A lone cysteine, at the head of a loop that runs on through glycine, lysine, two prolines and a leucine, is the most distinctive residue of this site on a helix-turn-helix transcriptional regulator from Actinomycetes. Beside the loop lies a surface of helices and strands, where tyrosines and valines sit among charged side chains. The binder is a helical minibinder of 64 residues. Every structure here is predicted, and every binding outcome is inferred from those models rather than measured.

Target sequence: MAKDDQLFYCPVELALDVIGGKWATIVLSLLKEGVHRYGALRRRVPQVSEKVLVQRLRSLEERGLIARHSDCGKPPLAVSYRLTEEGESLVPVLNALYAWGEQRASRTGIGFVAVAEQASAASP

Starting binder sequence: PSKKARELFEKLRKVDEEDLDAIRKLIRDFLEDQGYDVEERLDGTVELYAMDRDLFEKYIKMLQ

The predicted pose of the binder on its target:
Amino acid sequence: MAKDDQLFYCPVELALDVIGGKWATIVLSLLKEGVHRYGALRRRVPQVSEKVLVQRLRSLEERGLIARHSDCGKPPLAVSYRLTEEGESLVPVLNALYAWGEQRASRTGIGFVAVAEQASAASP
Amino acid sequence: PSKKARELFEKLRKVDEEDLDAIRKLIRDFLEDQGYDVEERLDGTVELYAMDRDLFEKYIKMLQ
Repeated sequence: MAKDDQLFYCPVELALDVIGGKWATIVLSLLKEGVHRYGALRRRVPQVSEKVLVQRLRSLEERGLIARHSDCGKPPLAVSYRLTEEGESLVPVLNALYAWGEQRASRTGIGFVAVAEQASAASP
Repeated sequence: PSKKARELFEKLRKVDEEDLDAIRKLIRDFLEDQGYDVEERLDGTVELYAMDRDLFEKYIKMLQ
């Protein structure tokens, strides 16, 4: 089946296609936290190239999860992204994944690298 | 469009439009030459180039 790997046999599989991949969840989480300006998003994920970040934003917009706004008629240039209503509906899903991951780590002795989140926040 | 805007557009046409590092450099040089605050404008202008070329061109012309 044809397009974009196309058939999903399980709703969970579809959800993972939508939010799977490191950058999709990171971008959605930043938008949830109120980081809306493109430049601010870019600075929060410096380990991703600008090309990849743009491709990810384009994909999320095409899927209807985020909306893009630009107001070039008023300085300074205000280019921003926000979660749509459907994008907002993913917030409880992301929170549930976070809670599940925390519990699994506690049971299995897996530690999280705080550096990954701090590196993301601390990078220029 | 002004001479500076035309020069920018000509330079951009010669660069791979997916090469956002090169695009960013050209836009930065234009903004600096025109006396604009790069930290306020560069990221948004590069994003316009990548996501909405028509609006990018209108924005550059407006900066004249």

In the starting model, binder helix 3 lies across the site. Its D43 pairs with target R42 and R43, its E47 reaches target Y38, R68, V79 and Y81, and its M51 rests against target R58 and R68. On one side, L20 and R24 of binder helix 2 meet the target helix bearing E50 and V54. On the other, L55, Y59 and M62 of binder helix 4 gather around target C72. Each mutant is made from, and compared with, the parent sequence, meaning the best design up to that point.

E47L with A50G, both in binder helix 3, gives a large predicted loss. In the parent sequence, E47 forms a salt bridge with target R68 and a hydrogen bond with target Y81, while A50 touches target V54 and makes a backbone hydrogen bond with target R58. The mutant cannot be placed reliably on the target, so its contacts are unknown. Leucine lacks the polar end of glutamate and glycine tends to loosen a helix, but the effects cannot be separated. Neither mutation is kept.

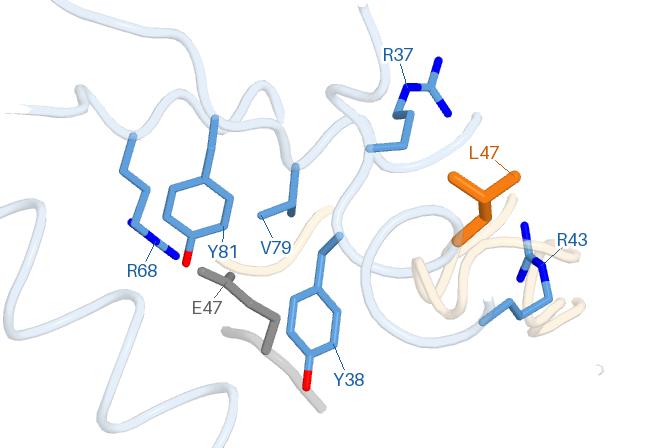
E47L, with the mutant laid onto the parent's pose, showing the old side chain in gray, the new one in orange and target residues, including Y38, R68, V79 and Y81, in blue. These views use one predicted model apiece and draw its polar contacts as dashes; the text follows the consensus of the predictions, so the two can differ.

The mutant carrying E18Y and V46N ranks far worse. E18, in a binder loop, originally lies against target K51, and V46 in helix 3 only grazes target E50. Again the prediction settles on no trustworthy arrangement. Removing an acid beside a lysine may matter, as may putting a polar residue in place of a hydrophobic one in the helix, but neither is tested alone.

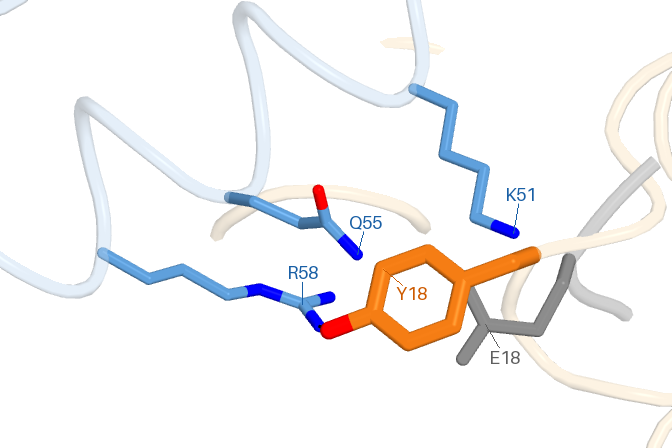
E18Y, shown with target K51, Q55 and R58.

R41E, in binder helix 3, is predicted to boost binding. The arginine hardly reaches target P75 and L77, whereas the glutamate sits against P75 and P76 and hydrogen bonds to the backbone of L77. Binder Y59 also gains a hydrogen bond to that backbone, and binder M62 picks up target G73 and K74, although binder E47 and L48 give up some packing. A carboxylate is a natural partner for an exposed backbone NH, so a closer hold on the loop is the likely explanation. R41E enters the parent sequence.

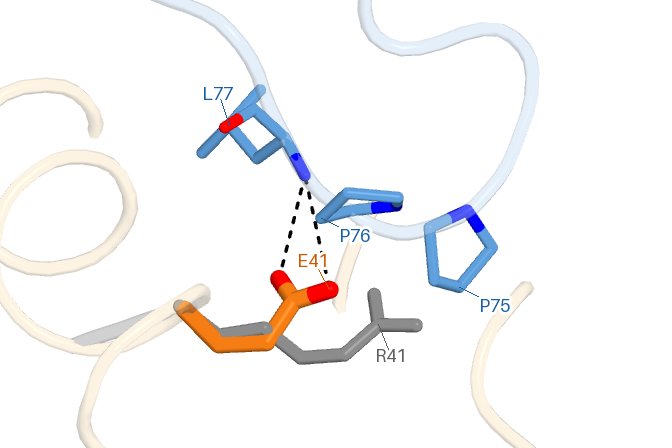
R41E beside target P75, P76 and L77.

Changing the same position again, E41Q, makes a poorer predicted binder. Glutamine stays against target P76 but loses P75 and the hydrogen bond to the L77 backbone, and the bond from binder Y59 to that backbone goes as well. Since the side chains are nearly the same size, the carboxylate itself seems to count. E41 stays.

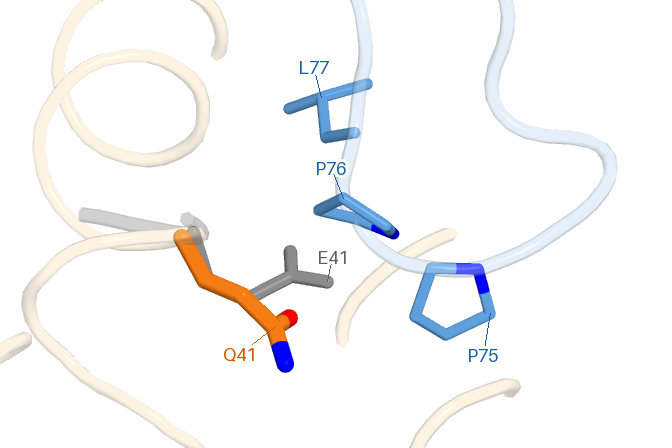
E41Q, shown with target P75, P76 and L77.

Together, R24Q in helix 2 and Y59F in helix 4 are predicted to diminish binding sharply. Binder R24 forms a salt bridge with target E50, despite lying near the like charge of target R42. Binder Y59 covers target C72 and L77 and hydrogen bonds to the L77 backbone. No dependable model of the mutant complex emerges. Glutamine cannot form the salt bridge and phenylalanine has no hydroxyl, so either mutation or both could be responsible.

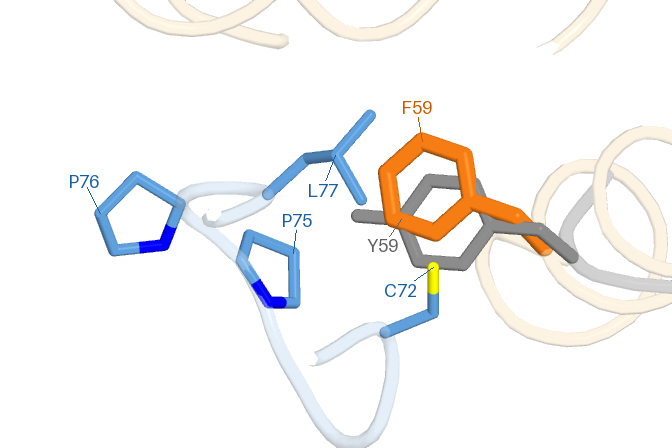
Y59F, shown with target C72, P75, P76 and L77.

With D43S in helix 3, the binder is predicted to bind worse. Aspartate nestles against target Y38 and G39 and forms salt bridges with R42 and R43, while serine retains only the contact with Y38. A small neutral side chain probably leaves this basic patch of the target without a countercharge.

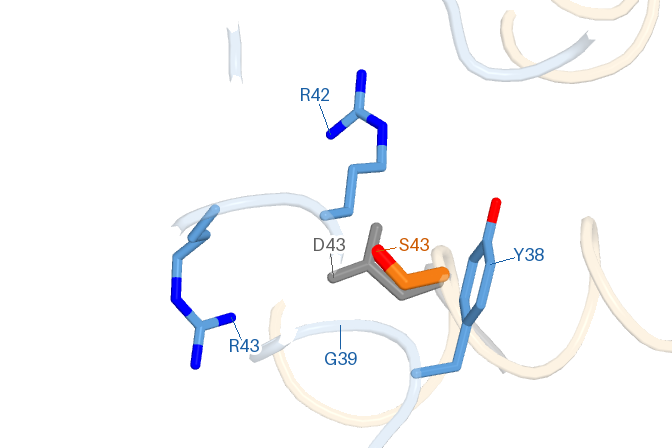
D43S beside target Y38, G39, R42 and R43.

M51A, further along helix 3, is a predicted loss. Methionine stretches across target V54, R58 and R68, but alanine only brushes the arginines. Binder E47 also loses its packing against target Y81, and new contacts from binder L20 to target K51 and from binder E40 to target P76 do not make up the difference. The long, flexible methionine appears to suit the nonpolar stems of the arginine side chains.

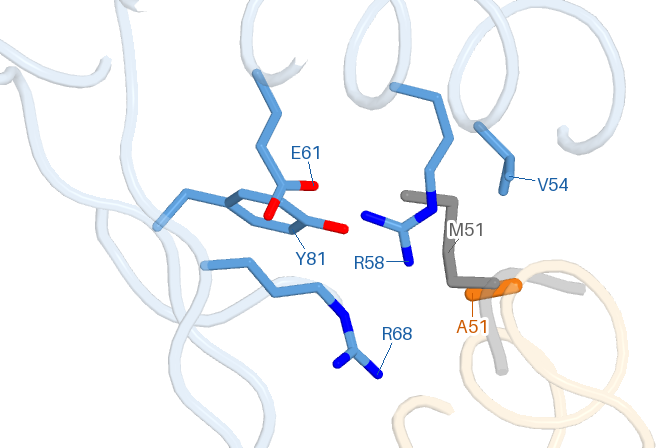
M51A, shown with target V54, R58, E61, R68 and Y81.

The conservative mutation D43E ranks worse. Glutamate keeps the contact with target G39 and the salt bridge with R42, but it loses Y38 and the bridge with R43, and it brings its charge close to target E50. Read alongside D43S, this suggests that the position needs both a negative charge and the short reach of aspartate.

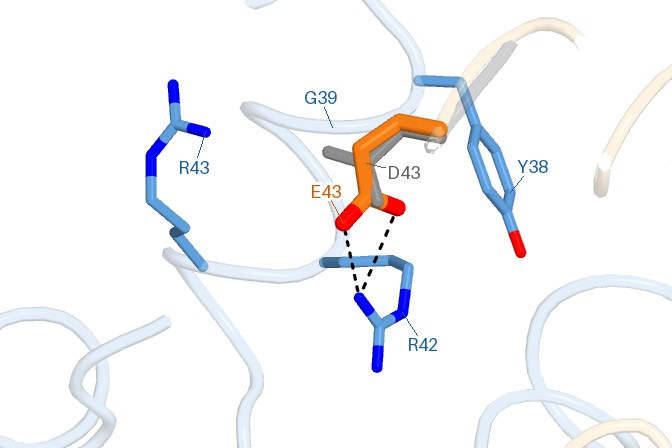
D43E, shown with target Y38, G39, R42 and R43.

Y59D, in helix 4, produces a far poorer predicted binder. The tyrosine's contacts with target C72 and L77 disappear, along with its hydrogen bond to the loop backbone. The binder adopts a different pose, in which the aspartate forms a salt bridge with target R68. The aromatic side chain probably helps fix the binder against the loop, and a new ion pair in another pose is evidently no substitute.

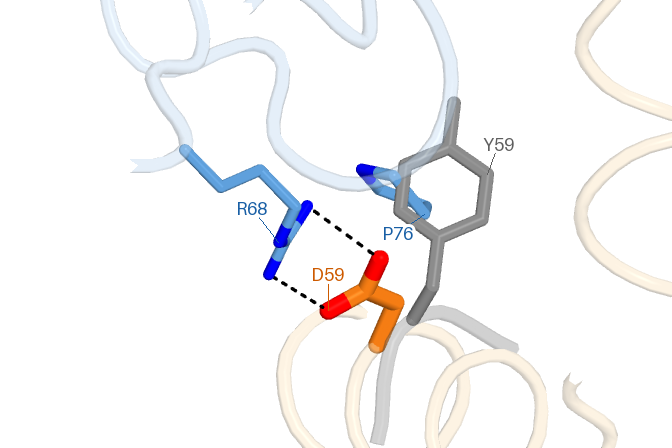
Y59D, with the old binder laid onto the new pose and target R68 and P76 drawn.

T45E, in helix 3, is predicted to diminish binding. Threonine is only just in reach of target L77, whereas glutamate lies against P76 and L77 and hydrogen bonds to the L77 backbone. Meanwhile binder E41, one helical turn away, loses its own bond to that backbone and its contact with P76, and binder E47 loses packing against target Y81. The glutamates at 41 and 45 seem to compete for the same spot, and added packing elsewhere does not offset the exchange.

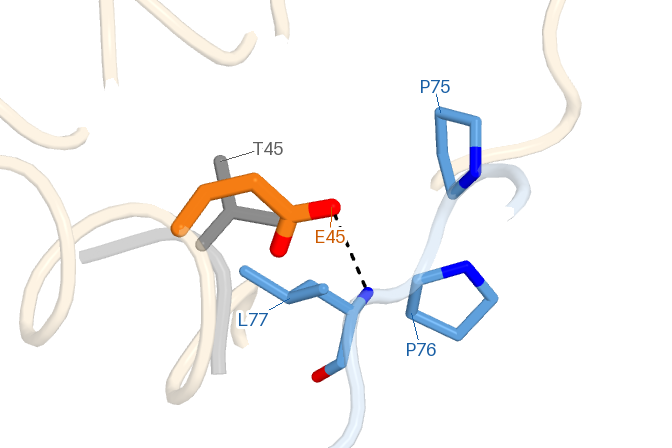
T45E beside target P75, P76 and L77.

Combining L20F in helix 2 with E47I in helix 3 brings a predicted gain. Phenylalanine keeps the leucine's contacts with target E50 and V54 and adds K51. Isoleucine gives up the salt bridge with target R68 and the hydrogen bond with Y81, and sits among Y38, V54 and V79. Binder L48 slips off target C72, and binder A50 off target V54. A branched hydrophobic residue plausibly suits this patch of tyrosine and valines, though this mutant alone cannot assign the credit. Both mutations join the parent sequence.

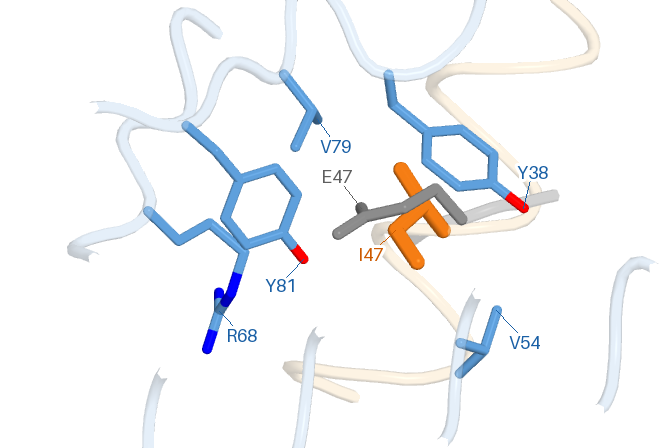
E47I, shown with target Y38, V54, R68, V79 and Y81.

I47M is predicted to bind worse than this new parent sequence. Methionine still touches target Y38 and V79 but no longer V54, while binder L48 regains target C72. Hydrophobic character alone is apparently not enough, and the compact, branched shape of isoleucine may fit the patch more closely than a flexible chain does.

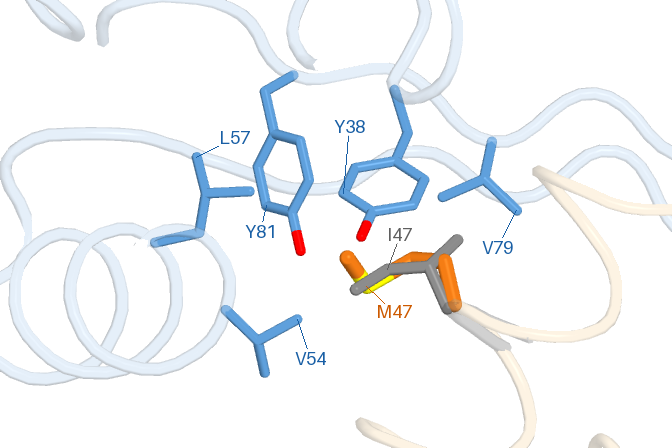
I47M, shown with target Y38, V54, L57, V79 and Y81.

The pair Y36W and D43G ranks worse. In a binder loop, tryptophan turns the tyrosine's glancing contact with target P75 into a fuller one. Glycine at 43, however, loses the salt bridge with target R42 and the contact with G39, and scarcely meets Y38. The other mutations at 43 make D43G the likelier cause, but the effect of Y36W alone is unknown.

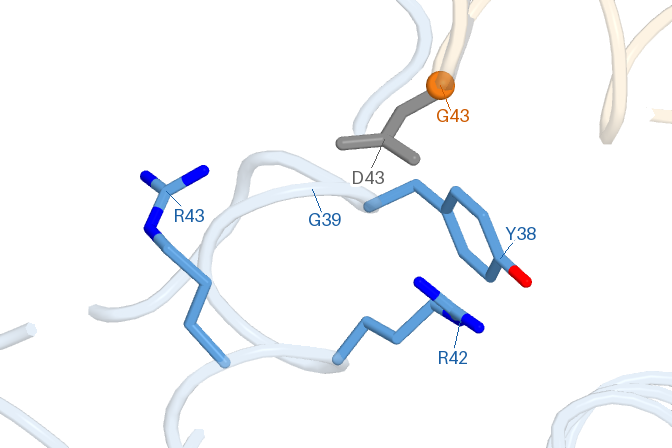
D43G beside target Y38, G39, R42 and R43.

T45N makes a better predicted binder. Asparagine rests against target L77, which threonine only skims, and no other contact changes. Unlike glutamate at this position, it adds contact with the loop without displacing binder E41, perhaps because it is shorter and uncharged. T45N is carried forward.

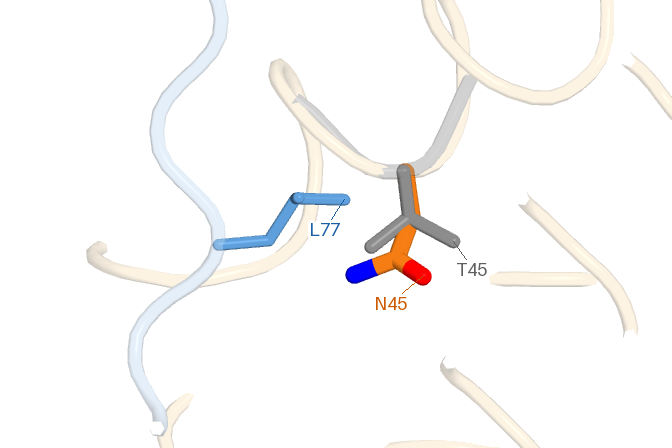
T45N beside target L77.

A large predicted loss follows from G44F in helix 3 with L63T in helix 4. Where glycine has little contact with target L77 and V79, phenylalanine presses against C72, L77, A78 and V79, and binder L48 gains contacts too. Yet binder E40 and E41 both leave target P76, and E41 loses its hydrogen bond to the L77 backbone. Threonine at 63 also fails to keep the leucine's hold on target P75. The ring may wedge the loop away from its partners, though L63T could contribute as well.

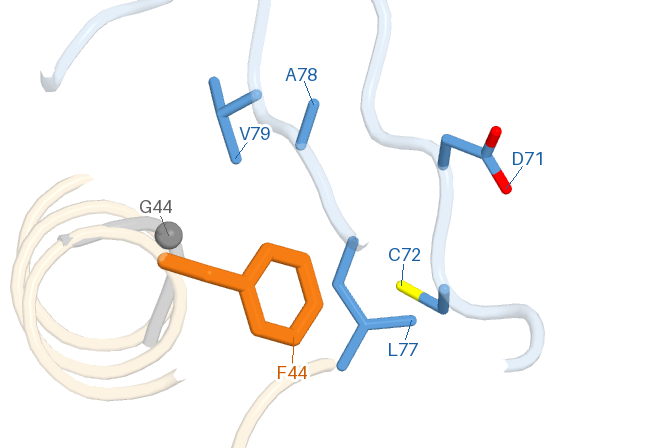
G44F, shown with target D71, C72, L77, A78 and V79.

F20N, in helix 2, is predicted to bind far worse. Phenylalanine spans target E50, K51 and V54, while asparagine makes only a faint contact with E50. Further away, binder N45 loses target L77 and binder M51 loses target L57, although binder Y36 gains target P75. A sizeable nonpolar side chain at 20 probably steadies the binder by covering the valine and the carbon stems of its charged neighbours.

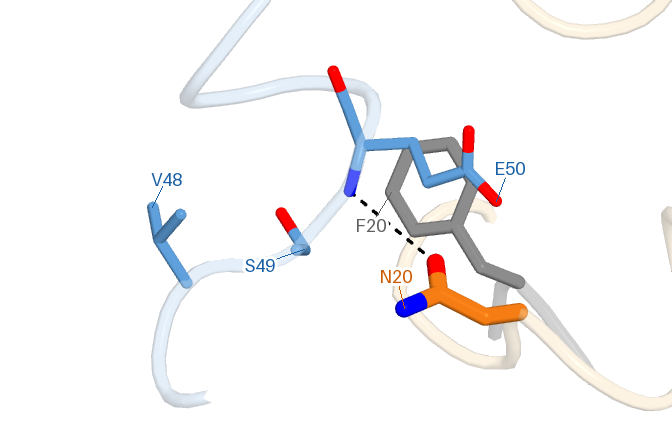
F20N, with the old binder laid onto the new pose and target V48, S49 and E50 drawn.

The mutant with R24Q and E41L ranks far worse. At binder position 24, the salt bridge with target E50 becomes a hydrogen bond, and the like charge near target R42 is gone. Leucine at 41 touches target P75 instead of P76, and its side chain cannot bond to the L77 backbone. Binder Y59 loses its bond to that backbone too, and binder M62 leaves P75. The changes at the loop resemble those of E41Q, but R24Q may share the responsibility.

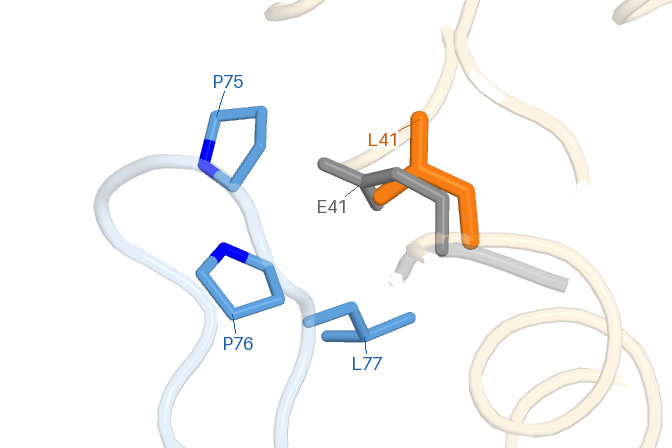
E41L, shown with target P75, P76 and L77.

F20L, which restores the starting residue, leaves predicted binding about the same. Leucine now reaches target E50, K51 and V54 just as phenylalanine does, and binder D43 gains contact with target Y38. Either hydrophobic residue seems to serve, which suggests that the earlier predicted gain from L20F with E47I comes mainly from the isoleucine. The parent sequence retains F20.

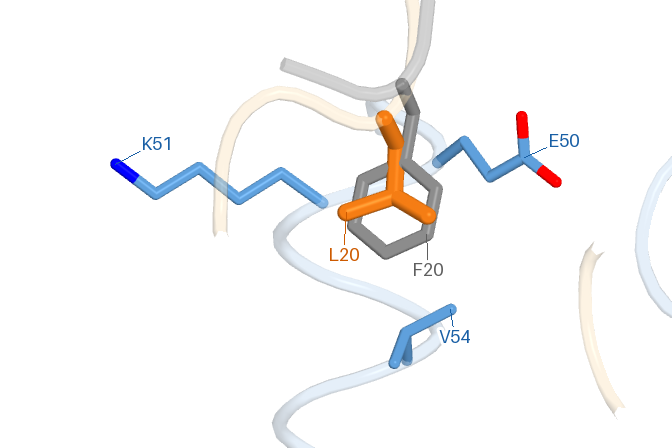
F20L beside target E50, K51 and V54.

E41H is a predicted loss. Histidine remains against target P76 but makes no hydrogen bond to the L77 backbone. Binder N45 loses target L77 and binder M62 loses target G73 and P75, and a new hydrogen bond from binder E18 to target Q55 does not compensate. Like arginine, glutamine and leucine, histidine appears unable to hold the loop as glutamate does.

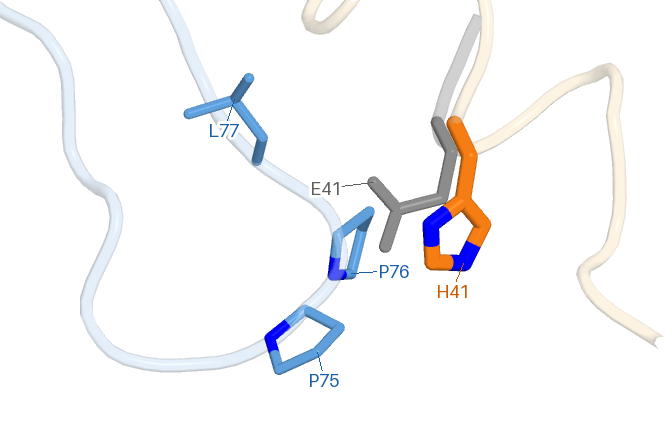
E41H, shown with target P75, P76 and L77.

The best design overall carries L20F, R41E, T45N and E47I. It is predicted to bind far better than the starting design, and its interface is modelled with confidence.

Final binder sequence: PSKKARELFEKLRKVDEEDFDAIRKLIRDFLEDQGYDVEEELDGNVILYAMDRDLFEKYIKMLQ

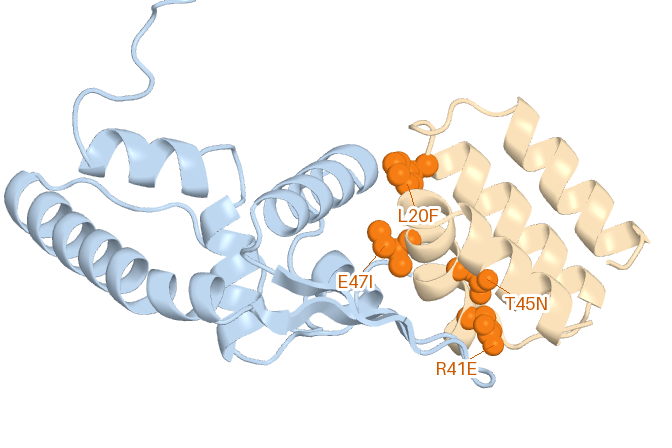
The whole final complex, with the target in pale blue, the binder in pale orange and the side chains of L20F, R41E, T45N and E47I as orange spheres.

The predictions favor a binder that holds the target loop from C72 to L77 by its backbone as well as its side chains. Glutamate at binder position 41 and tyrosine at 59 supply the hydrogen bonds to the backbone of target L77. Asparagine at 45 adds contact without competing with them, and binder L48, L55, M62 and L63 line the loop with nonpolar surface.

Across the rest of the site, the models favor isoleucine at binder position 47 against target Y38, V54 and V79, and phenylalanine or leucine at 20 against target E50, K51 and V54. They prefer a long nonpolar side chain such as methionine at 51, over target R58 and R68, and aspartate at 43, facing target R42 and R43. Binder R24 pairs with target E50 and is prudent to retain, although it is never mutated alone.

The predictions disfavor small or polar replacements like N20, A51 and D59, a neutral or longer residue at 43, a second acid at 45 and methionine at 47. Bulk at 44 is suspect, though it is tested only alongside another mutation. Above all, they argue against adding contacts at the cost of the hydrogen bonds that binder E41 and Y59 make to the target loop.